The target was Complex I intermediate-associated protein 30 (CIA30) from Pseudomonadota.

Target sequence: MQFSSESDVAFARLAGTVSTKNNGGFIQFRRKLYVRPDEGVSGVRLLVRGNGEQYFVHLRTRGTVLPWQYYQAEFPTSEEWTEVSLPLSGFKASGAMLRAIPVADEITSVGVVAYGRDHEARVDVSEIGFY

Starting minibinder sequence: GFDPARRERETEEVKISLDEDGRPLLTIRLPERLARELRVSGRVRDRYVDADGMVVITVEMRRLPYPDPRYSGLYRLHVRLTPDLDFEAEILVR

Co-folded model of the target and the binder:
């Protein structure tokens, strides 16, 4: 018989009210990468759970110098801890002046973002890394 | 099969809120051992130990006076837990 244990899983929780009233807003946390990913990295891996809302991973690179410049991929959540794999080729650049796909060894930060619609954000992140 | 490699990790809770004047605050809830090493780039407004023995710290986020009007309400707080682990929390208030 198989079973799983979740009692010892550490996580960071992003929580707060996201409102699109008054021209919108967002909440996020992000981690600066002091050691860049290897050029052989294929994607971002997360171990997450949430409240059923969708959230975003933002990547910034050496080429994303302004606050509105980033690469973005969306992921769904459920109440269960779930491993999510987001290939780099699936990230979308926020503007046409950026490379179309983030280059792995140029990535400088990774973040989890809630925005885009009225909702109560609640997403727990146990792991976020590269594969 | 059961029992793949276990990871023991400390639980942290991070929440962004607004005070009664609309100023963004970051509230961090973490074990006492991590709280002793915590470094933040903002003014600590409140600190207490909750019923579970966790340290709860509330910090004022710093406004970034960015010249673009679309980002005039951008706030940031830098949080450092260990030499190799830090993050930035951000909120845009309109």
């Amino acid at each position: 018989m198989q079973f799983s244990s979740e009692s010892d899983v550490a996580f960071a929780r992003l929580a707060g009210t996201v409102s699109t009233k008054n021209n919108g807003g967002f909440i996020q946390f992000r981690r600066k990468l002091y050691v860049r990913p290897d050029e052989g990295v294929s994607g971002v891996r997360l171990l997450v759970r949430g409240n059923g809302e969708q959230y975003f991973v933002h990547l910034r690179t050496r080429g994303t110098v302004l606050p509105w410049q980033y690469y973005q991929a969306e992921f769904p959540t459920s109440e269960e801890w779930t491993e999510v794999s987001l290939p780099l080729s699936g990230f979308k650049a926020s503007g046409a002046m950026l490379r179309a796909i983030p280059v792995a060894d140029e990535i400088t930060s990774v973040g989890v973002v809630a925005y885009g619609r009225d909702h109560e954000a609640r997403v727990d992140v146990s792991e976020i890394g590269f594969y | 099969g059961f029992d793949p490699a276990r990871r023991e990790r400390e639980t942290e809770e991070v929440k962004i809120s607004l005070d009664e004047d609309g100023r963004p605050l970051l509230t961090i809830r973490l074990p006492e051992r991590l709280a002793r090493e915590l470094r933040v780039s903002g003014r600590v407004r409140d600190r207490y130990v909750d019923a579970d023995g966790m340290v709860v710290i509330t910090v004022e986020m710093r406004r970034l006076p960015y010249p673009d009007p679309r980002y005039s309400g951008l706030y940031r707080l830098h949080v450092r837990l260990t030499p190799d682990l830090d993050f930035e929390a951000e909120i845009l208030v309109r």

All structures described here were computed, and every statement about binding was inferred from them without any measurement.

The first mutant carried R94L, which replaced the charged arginine at the binder's C terminus with leucine. No contacts could be assigned to R94, because the starting design had no reliable placement on the target. Carrying R94L, the binder was predicted to bind about as well as the parent sequence, meaning the best design so far, at this point the starting one. The mutant could not be placed reliably either, which suggested that a hydrophobic terminal residue was not enough to settle the interface. The mutation was not kept.

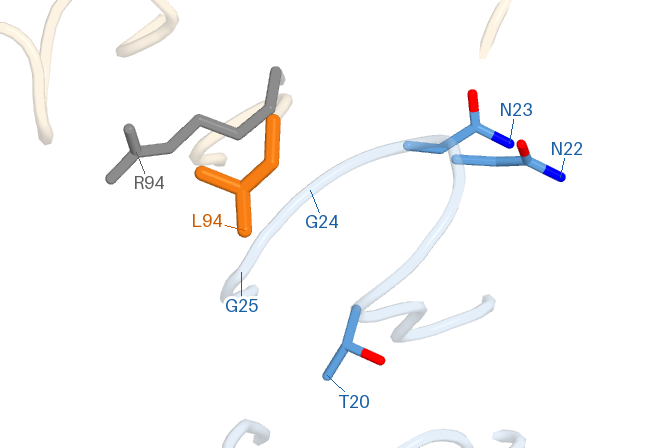
R94L near target residues T20, N22, N23, G24 and G25, with the old side chain in gray, the new one in orange and the target's residues in blue. Throughout, dashed lines are the polar contacts of just the one model drawn; only those that persist from model to model count as bonds in the text.

E90Q and I91E together altered the binder's seventh strand, where neither original residue had a defined partner. The sequence containing both was predicted to bind the target more loosely than the parent sequence and was set aside. Its position on the target remained uncertain. The pair moved a negative charge one place along the strand and removed a hydrophobic side chain, but the effects of the two mutations could not be separated.

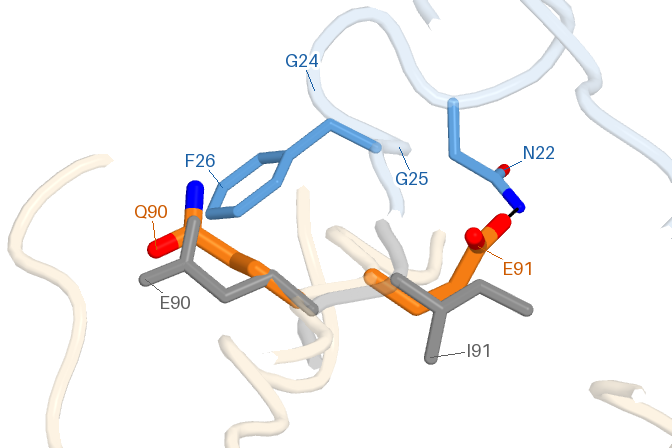
E90Q and I91E near target residues N22, G24, G25 and F26, with the old binder superposed on the new pose.

The next mutant combined R94L with D86Q, which removed a negative charge from the seventh strand. The contacts of both original residues were unknown. For predicted binding to the target, the combination was harmful, and it was dropped. No dependable complex emerged to explain the result. Since R94L alone had made little difference, the loss probably arose from D86Q, by itself or in combination.

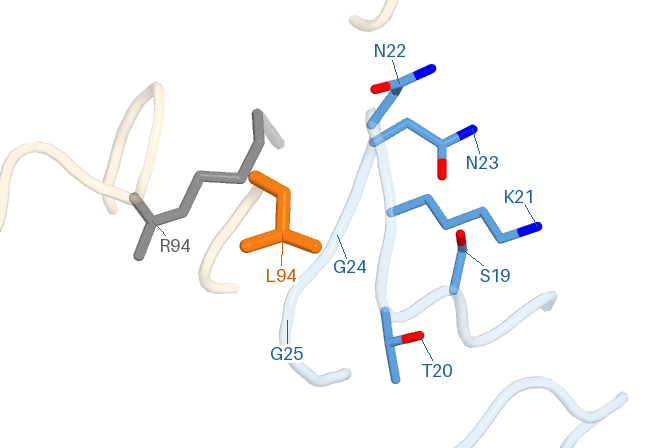
R94L beside the target segment from S19 to G25.

F2W enlarged an aromatic residue in the binder's N-terminal loop, where F2 had no assignable contacts. In the predictions, the binder carrying F2W roughly matched the parent sequence in binding the target. Its placement was still unresolved, so the larger ring apparently supplied no decisive anchor, and F2 was retained.

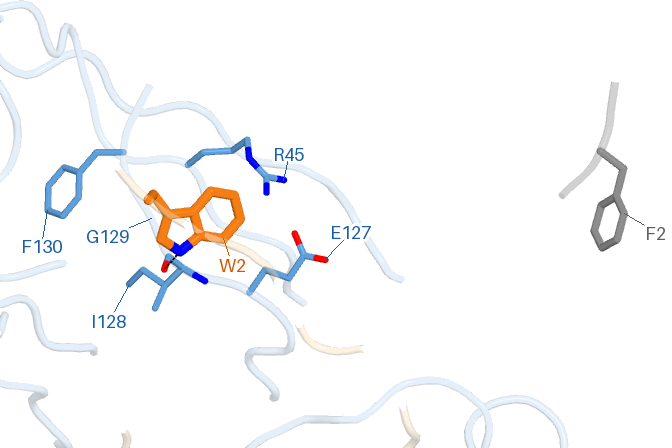
F2W near target residues R45, E127, I128, G129 and F130, with the old binder superposed on the new pose.

L92Q put a polar amide in place of a seventh-strand leucine whose partners were likewise undefined. With L92Q, the predicted strength of the complex stayed about as before. No trustworthy contacts could be read for Q92, and a neutral result in so poorly defined a complex said little about what the position preferred. The leucine stayed.

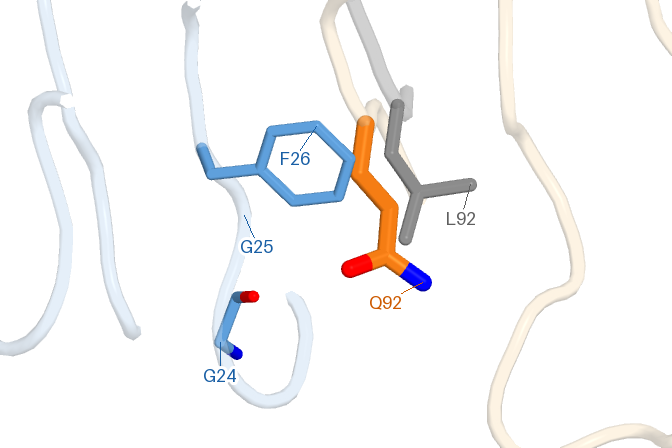
L92Q near target residues G24, G25 and F26.

I91V and L92I made two conservative changes to the same strand, shortening one side chain and moving the branch point of the next. Neither original residue had an established contact. Carrying this pair, the binder was expected to be weaker than the parent sequence, which was therefore kept. The mutant also lacked a reliable pose, leaving the loss without a structural explanation.

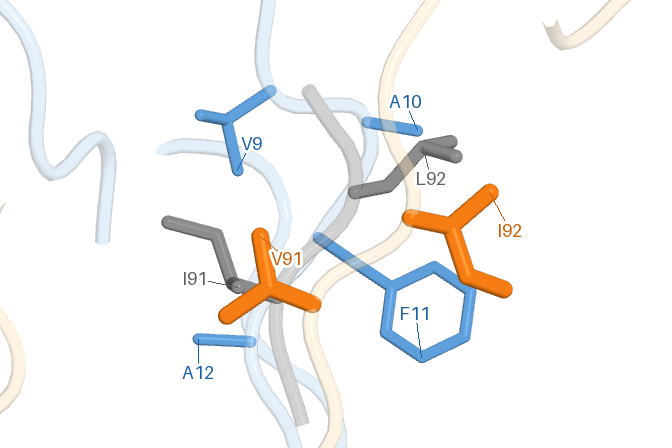
I91V and L92I near target residues V9, A10, F11 and A12, with the old binder superposed on the new pose.

I16F introduced an aromatic ring into the binder's second strand, at an isoleucine with no defined target contact. The sequence containing I16F was predicted to bind the target more tightly and became the parent sequence. The binder now took up a credible position, in which F16 lay against target residues L14 and I27 and its backbone hydrogen-bonded to that of target A15. The larger ring probably reached a hydrophobic patch that isoleucine covered poorly, helping to hold the binder and target strands in register.

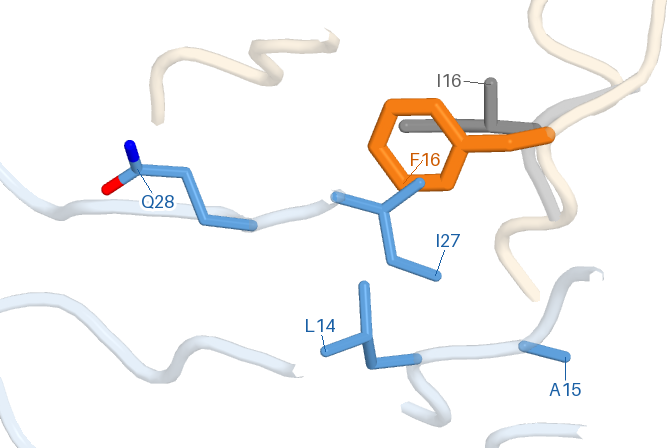
I16F among target residues L14, A15, I27 and Q28.

P4E, made on this new background, replaced a first-strand proline that had no persistent contact with the target. For predicted binding, P4E was inconsequential, and it was not carried forward. E4 found no regular partner either. Elsewhere, the backbone of binder D84 lost its hydrogen bond to target R31, and binder R94 lost its contacts with target N23, suggesting that these interactions contributed little.

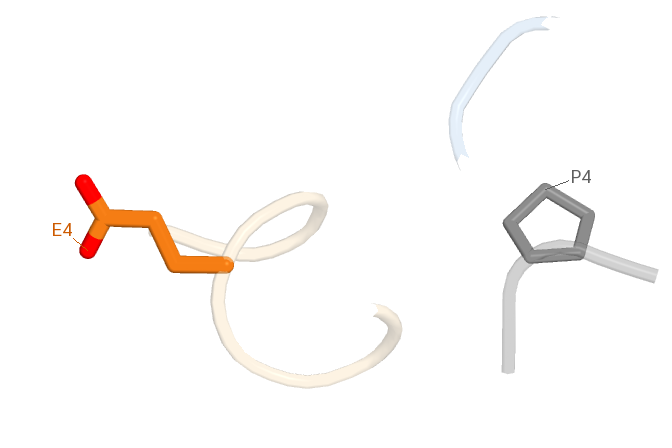
P4E with the old binder superposed on the new pose and no target residue close enough to be drawn.

F2L exchanged the phenylalanine of the N-terminal loop, which made no consistent target contact at this stage, for an aliphatic side chain. The binder carrying F2L was computed to be about level with the parent sequence in binding, and F2 was again retained. The pose shifted, bringing L2 against target residues L33, I128, G129 and F130. At the same time, binder D84 lost its backbone hydrogen bond to target R31, and binder D86 no longer rested on target Y34. Gains in one region may have been offset by losses in the other.

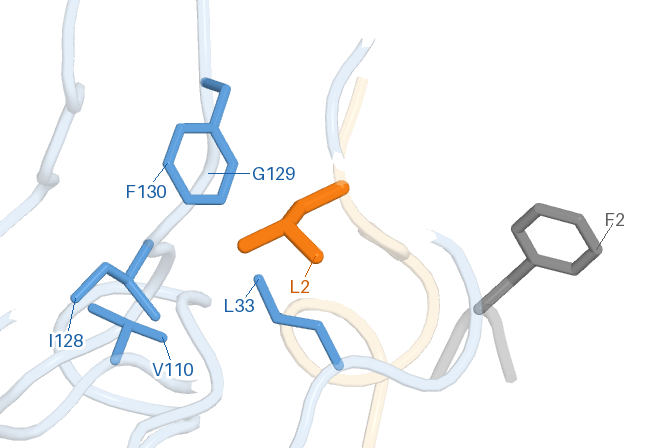
F2L near target residues L33, V110, I128, G129 and F130, with the old binder superposed on the new pose.

D86P and L92H were introduced together in the seventh strand. Binder D86 had lain against target Y34 and hydrogen-bonded to it, while binder L92 had covered target G25 and F26 and paired with the F26 backbone. Owing to these mutations, the modelled complex weakened greatly, and both were rejected. The binder could no longer be placed with confidence. Proline lacks an amide hydrogen and fits poorly in most strands, and histidine is more polar than leucine, so either change could have disrupted this edge of the interface.

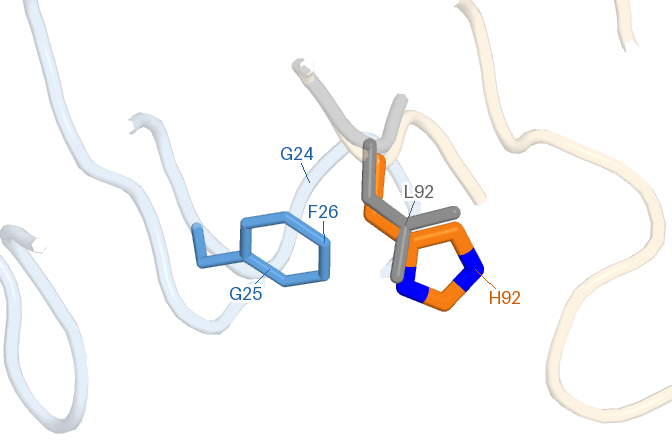
L92H near target residues G24, G25 and F26.

E8F replaced a first-strand glutamate that had no stable contact with the target. Carrying E8F, the binder was predicted to be stronger than the parent sequence, and it took over that role. In a shifted pose, F8 nestled against target F11, A12, V125 and S126 and formed a backbone hydrogen bond with S126. Its neighbours also engaged: binder R6 paired with the backbone of target I128, and binder R7 formed a salt bridge with target E127. A ring probably suited this largely nonpolar site better than a carboxylate, allowing the first strand to lie along the target's C-terminal strand.

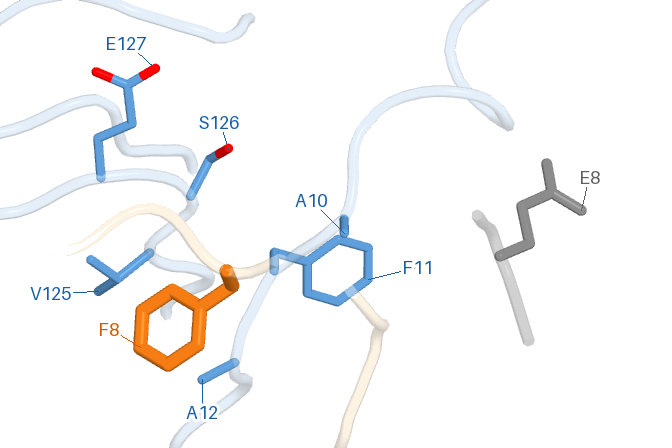
E8F among target residues A10, F11, A12, V125, S126 and E127, with the old binder superposed on the new pose.

R6M changed another first-strand residue, an arginine that paired with the backbone of target I128 and held its positive charge near target R31. The sequence containing R6M was predicted to bind far more tightly and became the parent sequence. M6 preserved the backbone bond and fitted against target F29, R31 and I128. In addition, binder F2 gained contacts with target E127 and F130, and the backbone of binder D86 hydrogen-bonded to target R31. The size of the gain probably reflected two effects together, the removal of repulsion between arginines and the filling of a hydrophobic site by a flexible, uncharged side chain.

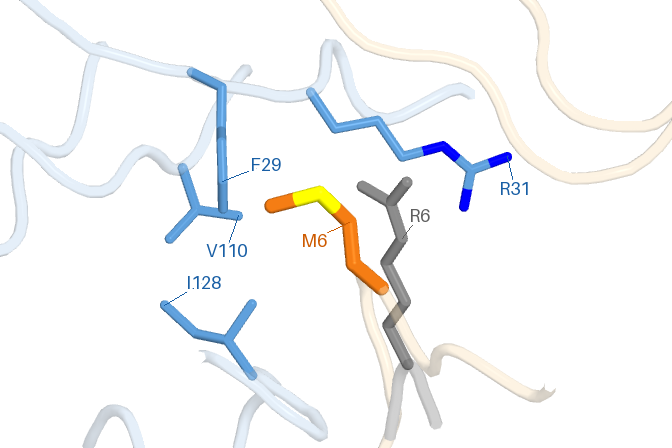
R6M among target residues F29, R31, V110 and I128.

D3H altered a first-strand aspartate whose contact with the target was a backbone hydrogen bond to F130. For binding to the target, D3H was computed to have little consequence, and it was not adopted. H3 made the same bond, as might be expected of an interaction that did not involve the side chain.

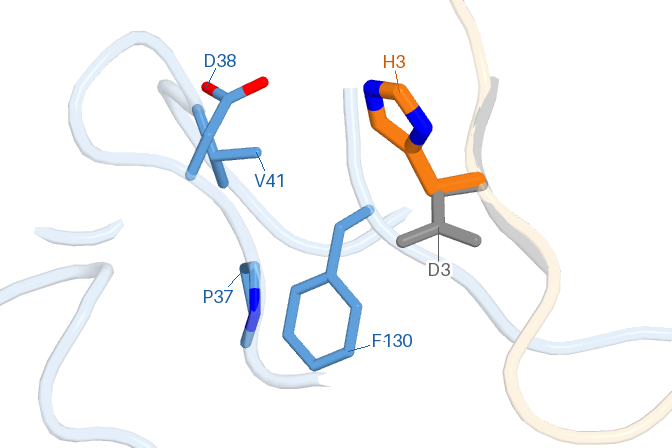
D3H near target residues P37, D38, V41 and F130.

F2W was then made in the current parent sequence, where F2 rested against target R45, E127, G129 and F130. The binder carrying F2W underperformed that sequence in predicted binding and was discarded. W2 touched the same residues and added a hydrogen bond to target E127, so the contacts did not account for the loss. The bulkier indole may have fitted less comfortably, a cost that could have gone unseen earlier, when the binder had no settled position.

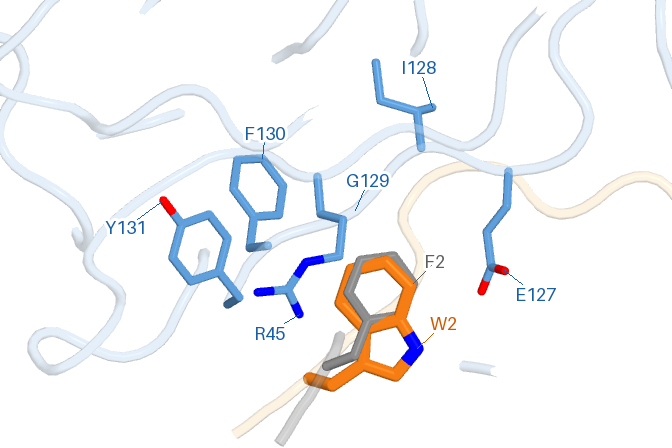
F2W beside target residues R45, E127, I128, G129, F130 and Y131.

E13F placed a phenylalanine in the second strand, where the binder's glutamate had lain against target R13. Owing to E13F, the complex was predicted to weaken sharply, and E13 was retained. F13 still touched target R13, but binder F8 lost target V125, binder T11 lost its hydrogen bond to the backbone of target F11, and binder D68 lost target W68. New contacts from binder P67 to target W68 and from binder Y71 to the backbone of target G24 evidently did not compensate. An acidic residue may have complemented the target arginine better, even without a modelled salt bridge.

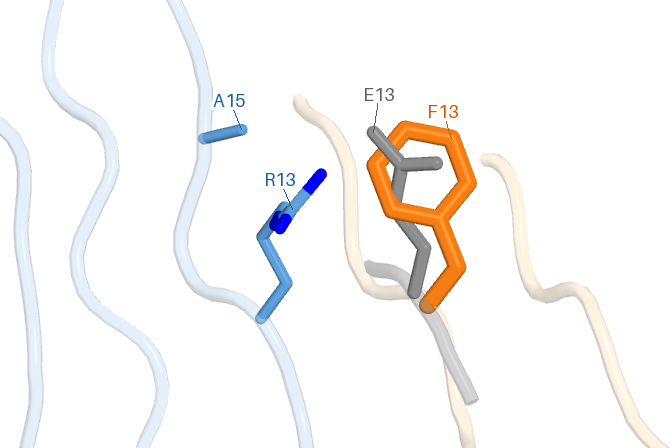
E13F beside target residues R13 and A15.

E12V and V14L changed the two flanking positions of that strand. Binder E12 had paired with the backbones of target F11 and R13 and touched target A12, while binder V14 had paired with target R13 and A15. Carrying both mutations, the binder was predicted to be stronger than the parent sequence, which it replaced. The backbone bonds persisted, V12 no longer touched target A12, and L14 reached target F29. Binder F8 exchanged its packing against target V125 and S126 for F29, and binder K15 and F87 gained contacts with target G16 and R31, respectively. Closer packing around target F29 and the preference of valine for strands were both plausible causes, but neither mutation was tested alone.

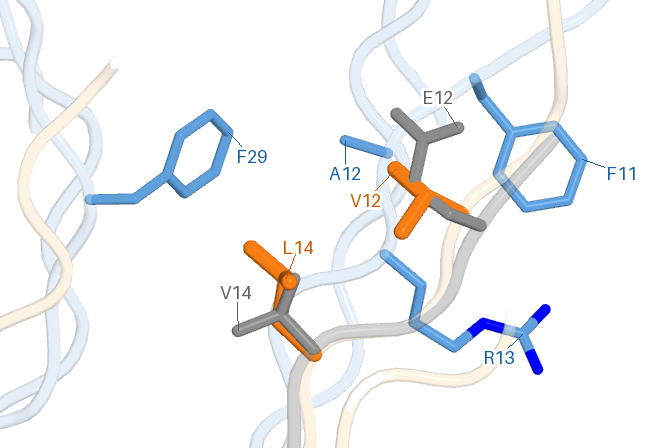
E12V and V14L near target residues F11, A12, R13 and F29.

R94H replaced the binder's terminal arginine, which now lay along target N22, N23 and G24 and hydrogen-bonded to the G24 backbone. The sequence containing R94H bound with essentially unchanged tightness in the predictions and was not kept. H94 touched only target N22. That the other contacts could be lost so cheaply suggested that this terminal side chain mattered little, in agreement with R94L.

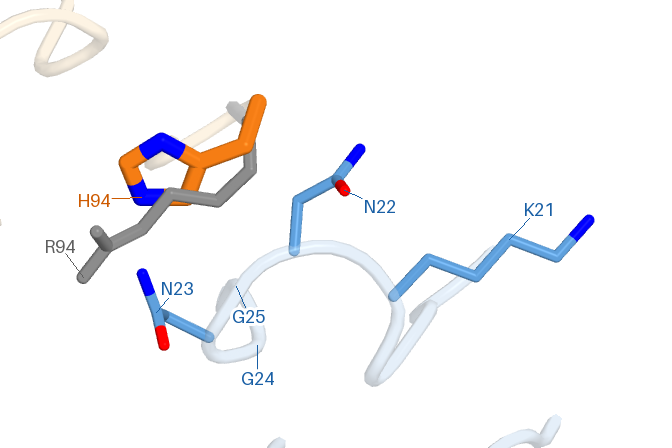
R94H beside the target loop from K21 to G25.

The best design overall therefore carried R6M, E8F, E12V, V14L and I16F. It ranked far above the starting design in predicted binding, and its interface was modelled with confidence.

Final minibinder sequence: GFDPAMRFRETVELKFSLDEDGRPLLTIRLPERLARELRVSGRVRDRYVDADGMVVITVEMRRLPYPDPRYSGLYRLHVRLTPDLDFEAEILVR

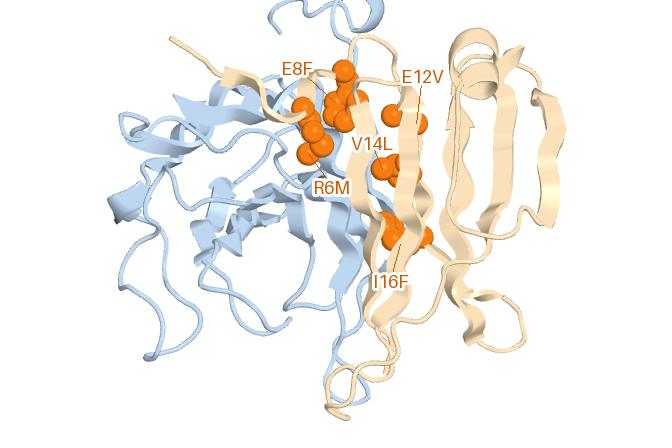
The whole final complex, with the target in pale blue, the binder in pale orange and the side chains that differ from the start as orange spheres.

Taken together, the predictions favored a binder that paired its backbone with the target's strands: the first strand with target S126 to F130, the second with target F11 to A15, and the seventh with target F26 to R30. Hydrophobic side chains supported this pairing. The preferred residues were phenylalanine at binder position 16, against target L14 and I27, phenylalanine at position 8, against target F11, A12 and F29, and an uncharged methionine at position 6, against target F29, R31 and I128. Valine and leucine at positions 12 and 14 were favored as a pair, with the leucine joining the cluster around target F29. Binder I91 and L92 covered target G25 to I27, and binder Y66, D68 and Y71 met the target loop at P67 and W68.

Around these patches, the favored design mostly matched charges, with binder R7 beside target E127, E13 beside target R13, D86 beside target R31 and Y34, and E90 beside target R30. The predictions argued against a positive charge at binder position 6, phenylalanine at position 13 and tryptophan at position 2 once that residue was engaged. They also favored leaving the seventh strand intact, since every double mutant involving it ranked lower. The substitutions tried at positions 3, 4 and 94 offered no benefit, and added hydrophobicity was favored chiefly where the target presented a nonpolar surface to receive it.